Mutating a minibinder against allophycocyanin

The target is bacterial allophycocyanin, with the sequence: MLKQLSSLTVEADGRYATDRELQFLKDYFTSVDQRISAYEKVRDAADTILAEMEAEKNVRNQTEKEKLFYIGSDDRSQTCLRDMRGILRCSAAAMLIDDLERMRQAVLLWYYTIVRAFGYEKDTEIMYRLLEKLVDKHLTEEEAELMKPILQLNYTILR

The starting minibinder has the sequence: MSDELLEKIMDAFNEDGEVNANKLAKVLIEIALKFMFEEDDGSFIEVTDDTIESLRFLRKLFLK

All structures and binding effects described here are computed predictions, and none is an experimental finding.

The first candidate changes A to M at position 32, in the binder's second helix, where alanine touches target L2 and I97 and its backbone hydrogen-bonds to target R102. What the mutation does, in the model, is boost binding, and this becomes the working design. Methionine keeps L2 and I97 and reaches target L5 and Y28 as well. Its long, flexible side chain probably fills hydrophobic space that alanine leaves empty, outweighing the loss of the hydrogen bond and of some packing by binder F35 and F37.

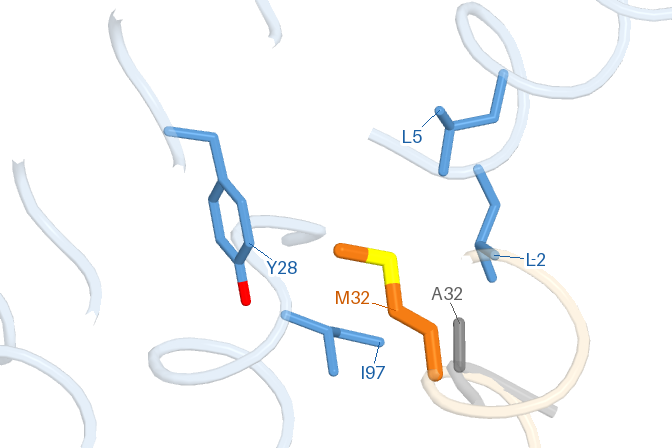
A to M at position 32, with the old side chain in gray, the new one in orange, and target L2, L5, Y28 and I97 in blue. These views use one predicted model apiece and draw its polar contacts as dashes; the text counts only contacts that most of the models share.

The next candidate takes that methionine, lying among target L2, L5, Y28 and I97, and changes M to R at position 32. Its effect on binding is evaluated, and the prediction is unfavorable, so methionine stays. Arginine forms a salt bridge with target D99, but gives up L5 and Y28 and sits near the positive charge of target R102. Lost packing and repulsion likely cost more than the bridge returns.

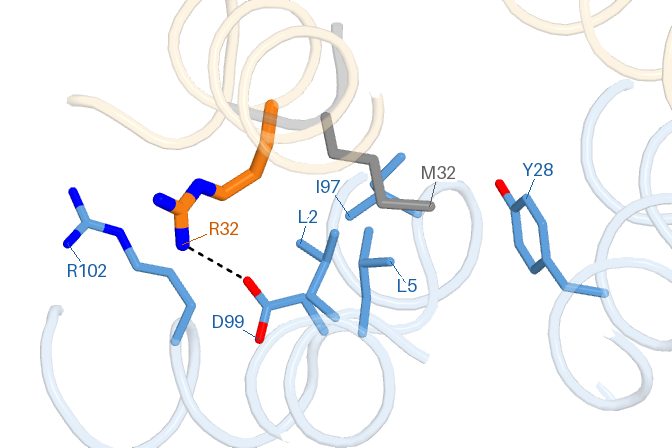
M to R at position 32, beside target L2, L5, Y28, I97, D99 and R102.

A helical turn away, binder I29 rests against target L2 and L5. Following the mutation of I to E at position 29, predicted binding is essentially unaltered, and the working design keeps isoleucine. Glutamate holds on to L5 alone, and elsewhere binder E46 loses its salt bridge with target R89. The position may be exposed enough for glutamate to pack with its carbon stem while its charge stays in water.

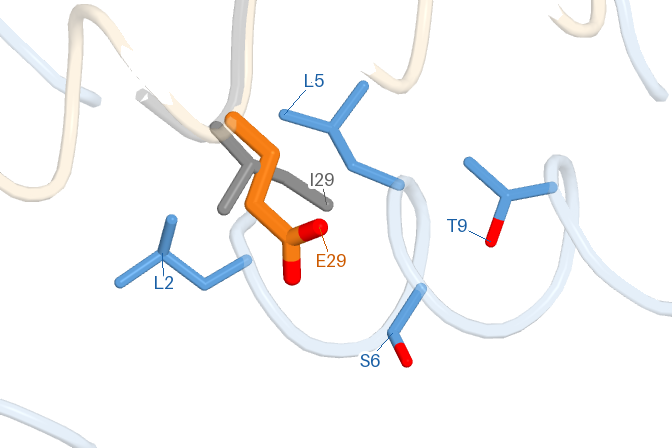
I to E at position 29, near target L2, L5, S6 and T9.

One candidate combines E to R at position 18, a loop site with no steady target contact, and L to F at position 55, where the third helix meets target L96. What the pair does is sharply reduce predicted binding, and it is set aside. Binder R18 touches target Y16, while F55 lies against target V32 and L96. The ring may be too bulky for its site, but this candidate alone cannot separate the two mutations.

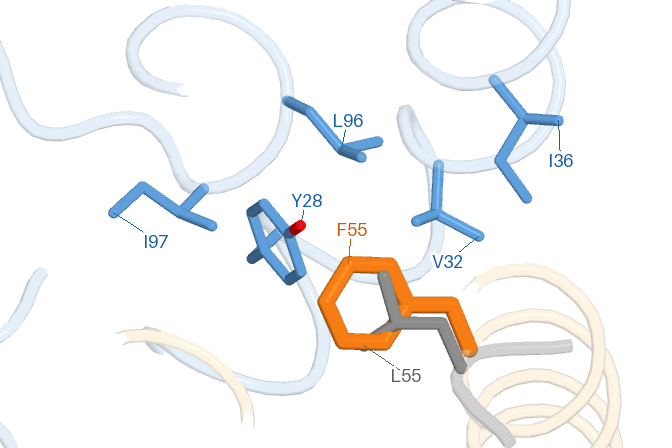
L to F at position 55, among target Y28, V32, I36, L96 and I97.

Also in the third helix, binder I52 touches target I36 and Y39, while binder R56 leans on I36 and forms a salt bridge with target E40. I to W at position 52 and R to Y at position 56 are evaluated together, and the prediction for binding is strongly unfavorable. Neither is kept. Tryptophan adds a contact with target L96, and tyrosine retains I36, but the bridge to E40 disappears, as does that between binder E46 and target R89. Lost charge pairing, crowding by the rings, or both could be responsible.

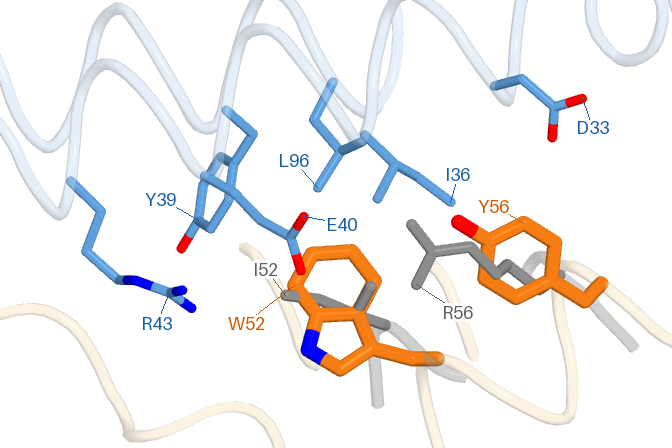
I to W at position 52 and R to Y at position 56, facing target I36, Y39, E40 and L96.

Binder N22 touches target T9 and hydrogen-bonds to its backbone, and binder L55 touches target L96. Following N to Y at position 22 together with L to I at position 55, modelled binding is about the same, and the working design stands. Tyrosine loses the hydrogen bond but lies across target T9 and D13, while isoleucine trades L96 for target V32. These exchanges may roughly cancel.

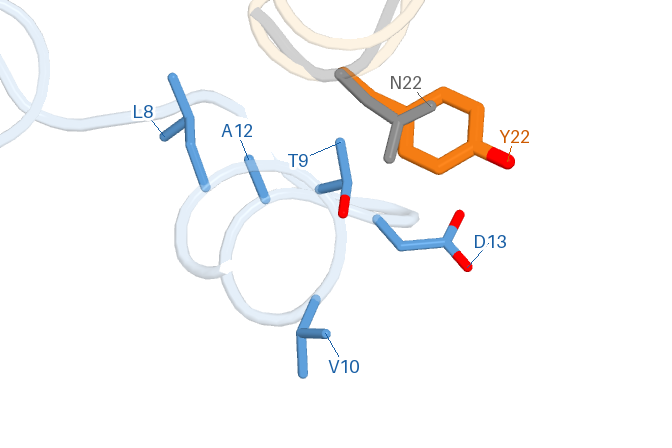
N to Y at position 22, alongside target L8, T9, A12 and D13.

Another pairing changes N to P at position 22, the partner of target T9, and L to F at position 33, which touches target L2. What these mutations do is leave predicted binding much as it was, and they are not adopted. Proline touches target T9 and A12 without the hydrogen bond, phenylalanine finds no steady partner, and binder I29 loses target L2. The hydrogen bond at position 22 therefore appears dispensable.

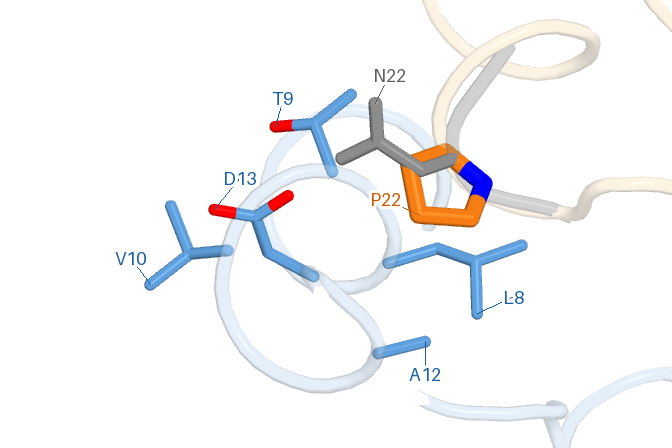
N to P at position 22, alongside target L8, T9, A12 and D13.

Binder E38 lies in a loop and makes no lasting contact with the target. E to Y at position 38 is evaluated for its effect on binding, and the computed call is neutral, so glutamate remains. Tyrosine reaches target C90 and V107, while binder M36 loses target M103. New packing from a loop may do little if it comes at a neighbor's expense.

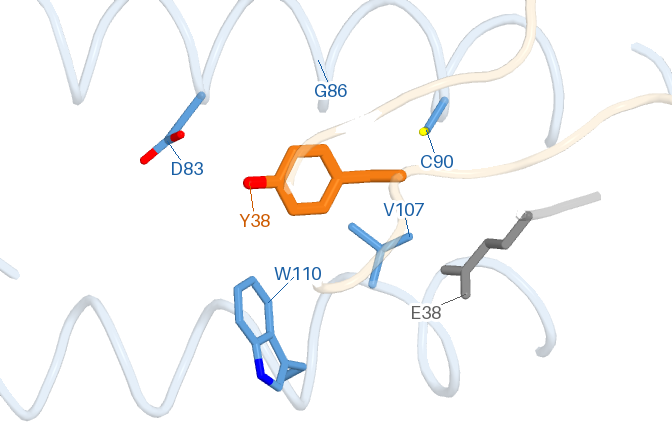
E to Y at position 38, with the old binder laid onto the new pose, near target G86, C90, V107 and W110.

In the second helix, binder A25 sits against target L5 and L8. Following A to T at position 25, expected binding is little changed, and alanine is retained. Threonine touches target T9 instead, and binder N22 and K26 lose their hold on that residue. Meanwhile binder N14 and E18 meet target Y16, and binder V19 forms a backbone hydrogen bond with target A17. The binder seems to accommodate the branched side chain by shifting to a comparable set of contacts.

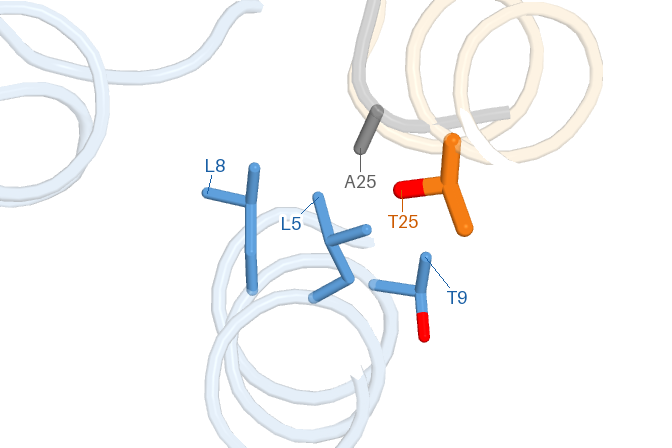
A to T at position 25, opposite target L5, L8 and T9.

Near the binder's C terminus, L to S at position 63 replaces a leucine that rests on target F29. What this mutation does is greatly reduce modelled binding, and leucine stays. Serine makes no steady target contact, and elsewhere binder M32 loses target L2 while binder A21 gains target A17. A small polar side chain probably cannot cover the aromatic ring as leucine does, so even a residue at the chain's end with one partner can matter a great deal.

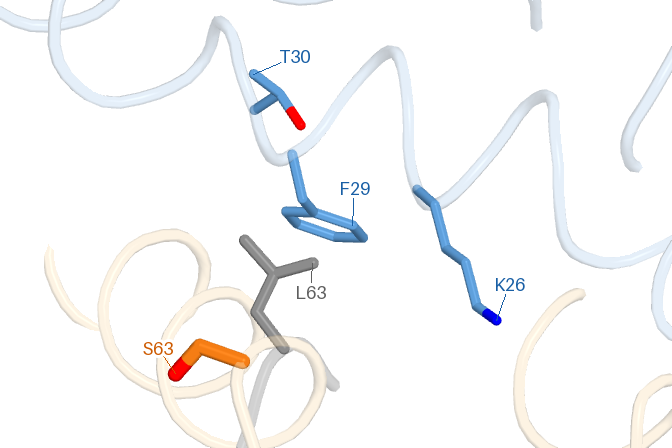
L to S at position 63, near target K26, F29 and T30.

The next candidate changes N to S at position 22, which hydrogen-bonds to the backbone of target T9, and L to M at position 28, which touches target L5 and F29. The pair is evaluated, and the prediction for binding is favorable, so both join M32 in the working design. Serine preserves the hydrogen bond and adds target D13. Methionine keeps its predecessor's partners and extends to target L25 and Y28. Binder A25 also gains target T9, and binder I29 gains target S6. The second helix appears to seat more fully, although neither mutation can be credited alone.

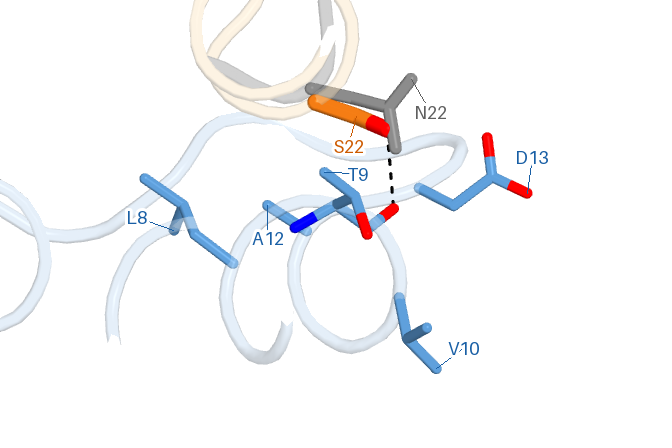
N to S at position 22, alongside target L8, T9, A12 and D13.

In the loop after that helix, binder M36 now touches target I97 and R102. Following M to W at position 36, predicted binding is about the same, and methionine is kept. Tryptophan leaves I97 and spreads over target C90, A93, A94, R102, M103, A106 and V107. The contacts do not explain why so broad a footprint brings no gain.

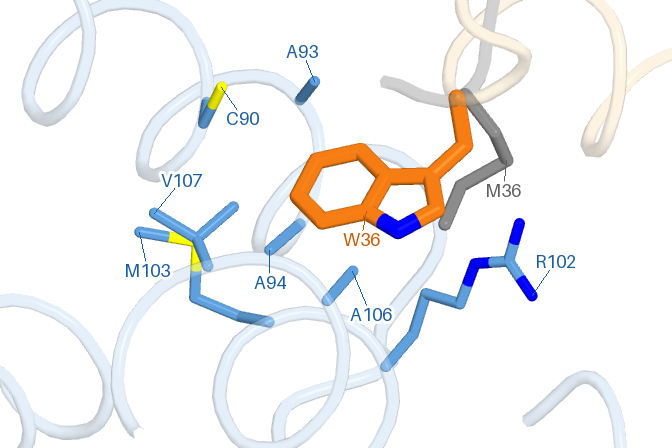
M to W at position 36, among target C90, A93, A94, R102, M103, A106 and V107.

E to R at position 18 comes next with N to D at position 20. Of these binder loop residues, the glutamate only grazes target Y16, and the asparagine has no steady partner. What the pair does is leave computed binding roughly where it was, and it is not carried forward. Arginine settles against Y16 and binder N14 hydrogen-bonds to the same tyrosine, while aspartate stays unengaged. This edge of the interface seems to contribute little.

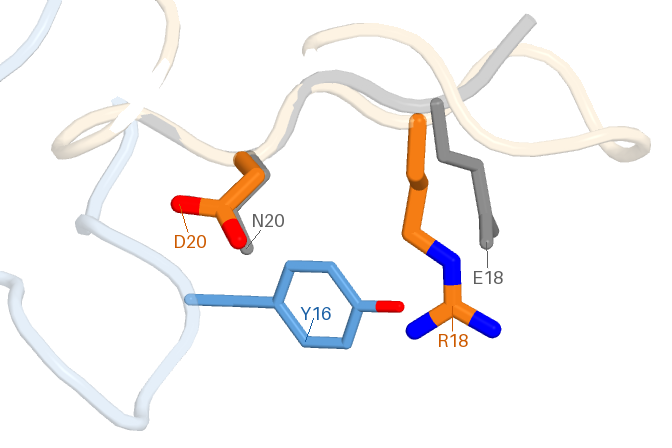
E to R at position 18 and N to D at position 20, with target Y16.

Binder F44, in a loop, covers target G86 and C90, and binder L55 still meets target L96. F to T at position 44 and L to F at position 55 are evaluated together, and the modelled effect on binding is unfavorable. Both are dropped. Threonine merely brushes target R89, the new phenylalanine again touches target V32 and L96, and binder M36 loses target I97. Removing a ring from one site may leave a gap, while adding one at the other may cause crowding.

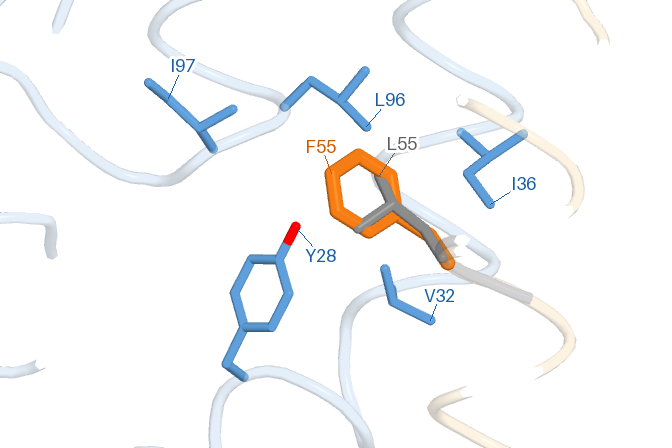
L to F at position 55, among target Y28, V32, I36, L96 and I97.

In the working design, binder A25 fits against target L5, L8 and T9. Following A to P at position 25, predicted binding is reduced, so alanine stays. Proline keeps L5 and L8 but loses T9, and binder S22 parts from target T9 and D13, hydrogen bond included. New binder contacts with target Y16 and A17 do not make up the difference. Proline lacks the backbone amide hydrogen that a helix uses, and probably distorts this stretch.

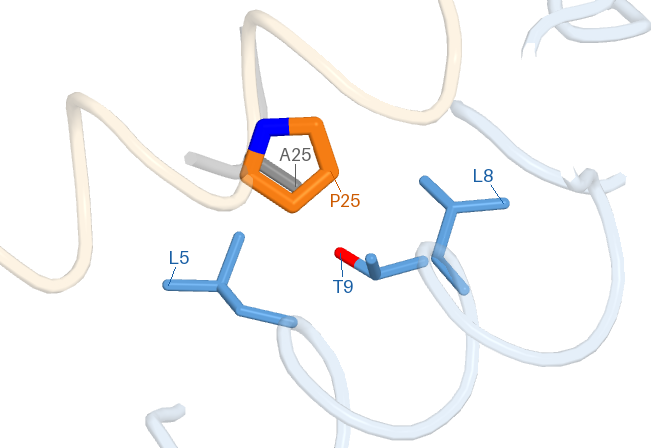
A to P at position 25, opposite target L5, L8 and T9.

E to R at position 18 is then tried alone, replacing the glutamate that skims target Y16. What it does is leave expected binding essentially as it was, and the working design is unchanged. Arginine again lies against Y16. Its neutrality suggests that phenylalanine at binder position 55 caused the large loss when the two were combined, although that pair was tested on an earlier working design.

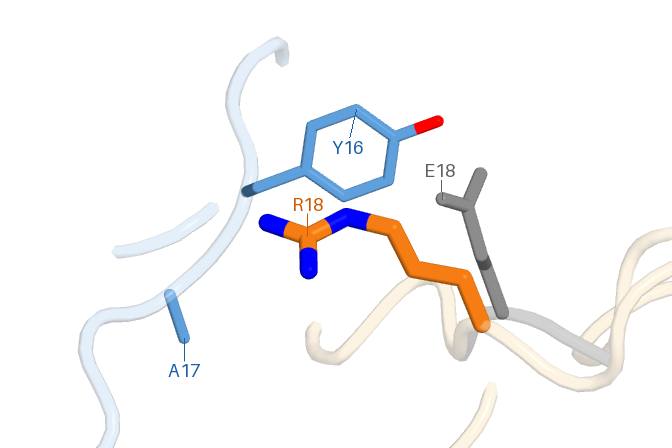
E to R at position 18, near target Y16 and A17.

The binder's loop residue F37 touches target C90 and R102. F to A at position 37 is evaluated for its effect on binding, and the prediction is neutral, so phenylalanine remains. Alanine has no steady target contact, but binder S22 picks up target A12 and binder M32 regains target L5. Either the ring contributes little or these small adjustments compensate for it.

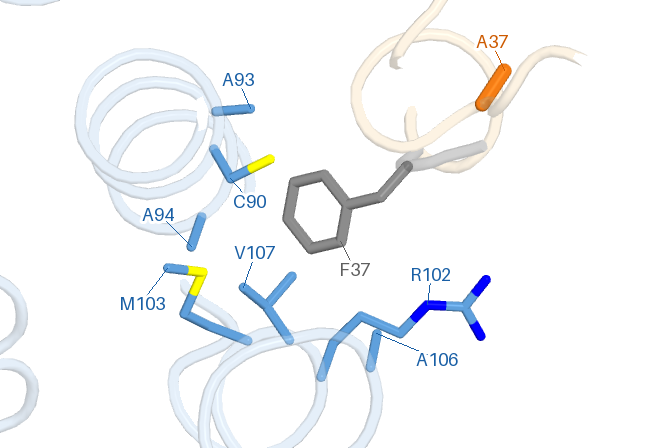
F to A at position 37, near target C90, A94, R102 and M103.

Binder K26, in the second helix, lies against target T9. Following K to Q at position 26, modelled binding is practically unaltered, and lysine is retained. Glutamine makes the same contact, which suggests that it does not depend on a positive charge.

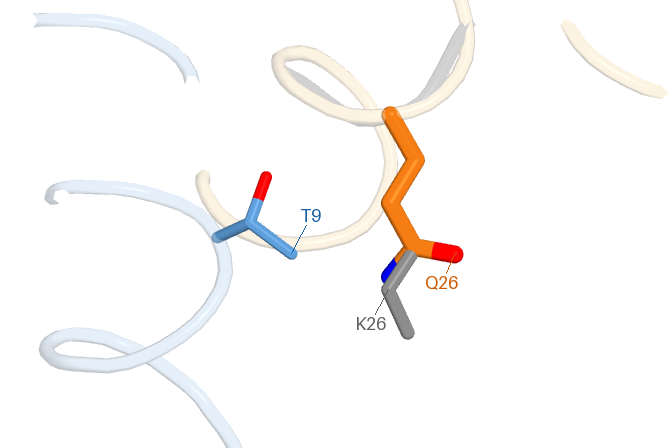
K to Q at position 26, beside target T9.

The best design overall carries A to M at position 32, N to S at position 22 and L to M at position 28. It is predicted to bind better than the starting design, and its interface is modelled with confidence.

Its sequence is: MSDELLEKIMDAFNEDGEVNASKLAKVMIEIMLKFMFEEDDGSFIEVTDDTIESLRFLRKLFLK

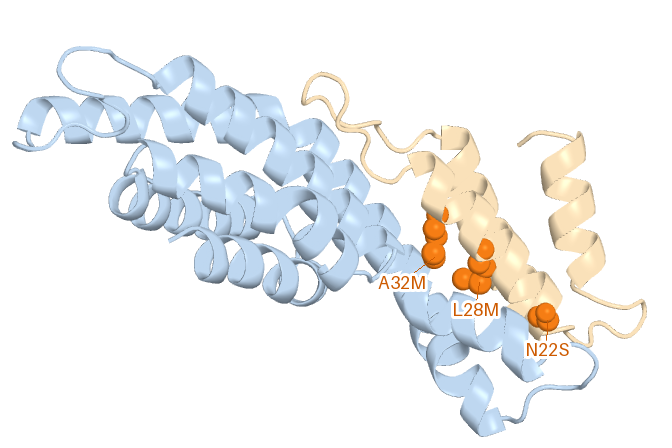
The final complex, with the target in pale blue, the binder in pale orange and the side chains that differ from the start as orange spheres.

The predictions favor a binder that covers the hydrophobic surface around target L2, L5, Y28, F29 and I97 with nonpolar side chains of suitable shape. Methionine at binder position 32 helps on its own, and methionine at 28 is favored together with a small hydrogen-bonding serine at 22. Alanine suits the close approach at 25. Leucine at 63 is worth preserving, since it joins binder L58, R59 and F62 around target F29.

Along the rest of the third helix, the predictions favor aliphatic side chains of moderate size at binder positions 52 and 55. The best design also pairs binder E46, D49, R56 and R59 with the opposite charges of target R89, R43, E40 and D33, respectively, though none of these binder residues is mutated alone. Binder positions 18, 26, 29, 36, 37 and 38 tolerate the substitutions tried, and extra contacts from the loops bring no predicted gain.

The changes to avoid, on these predictions, are arginine at binder position 32, proline at 25, serine at 63 and probably phenylalanine at 55. Large rings at 52 and 56 and removal of the ring at 44 also call for caution, although the evidence against them comes only from paired mutations.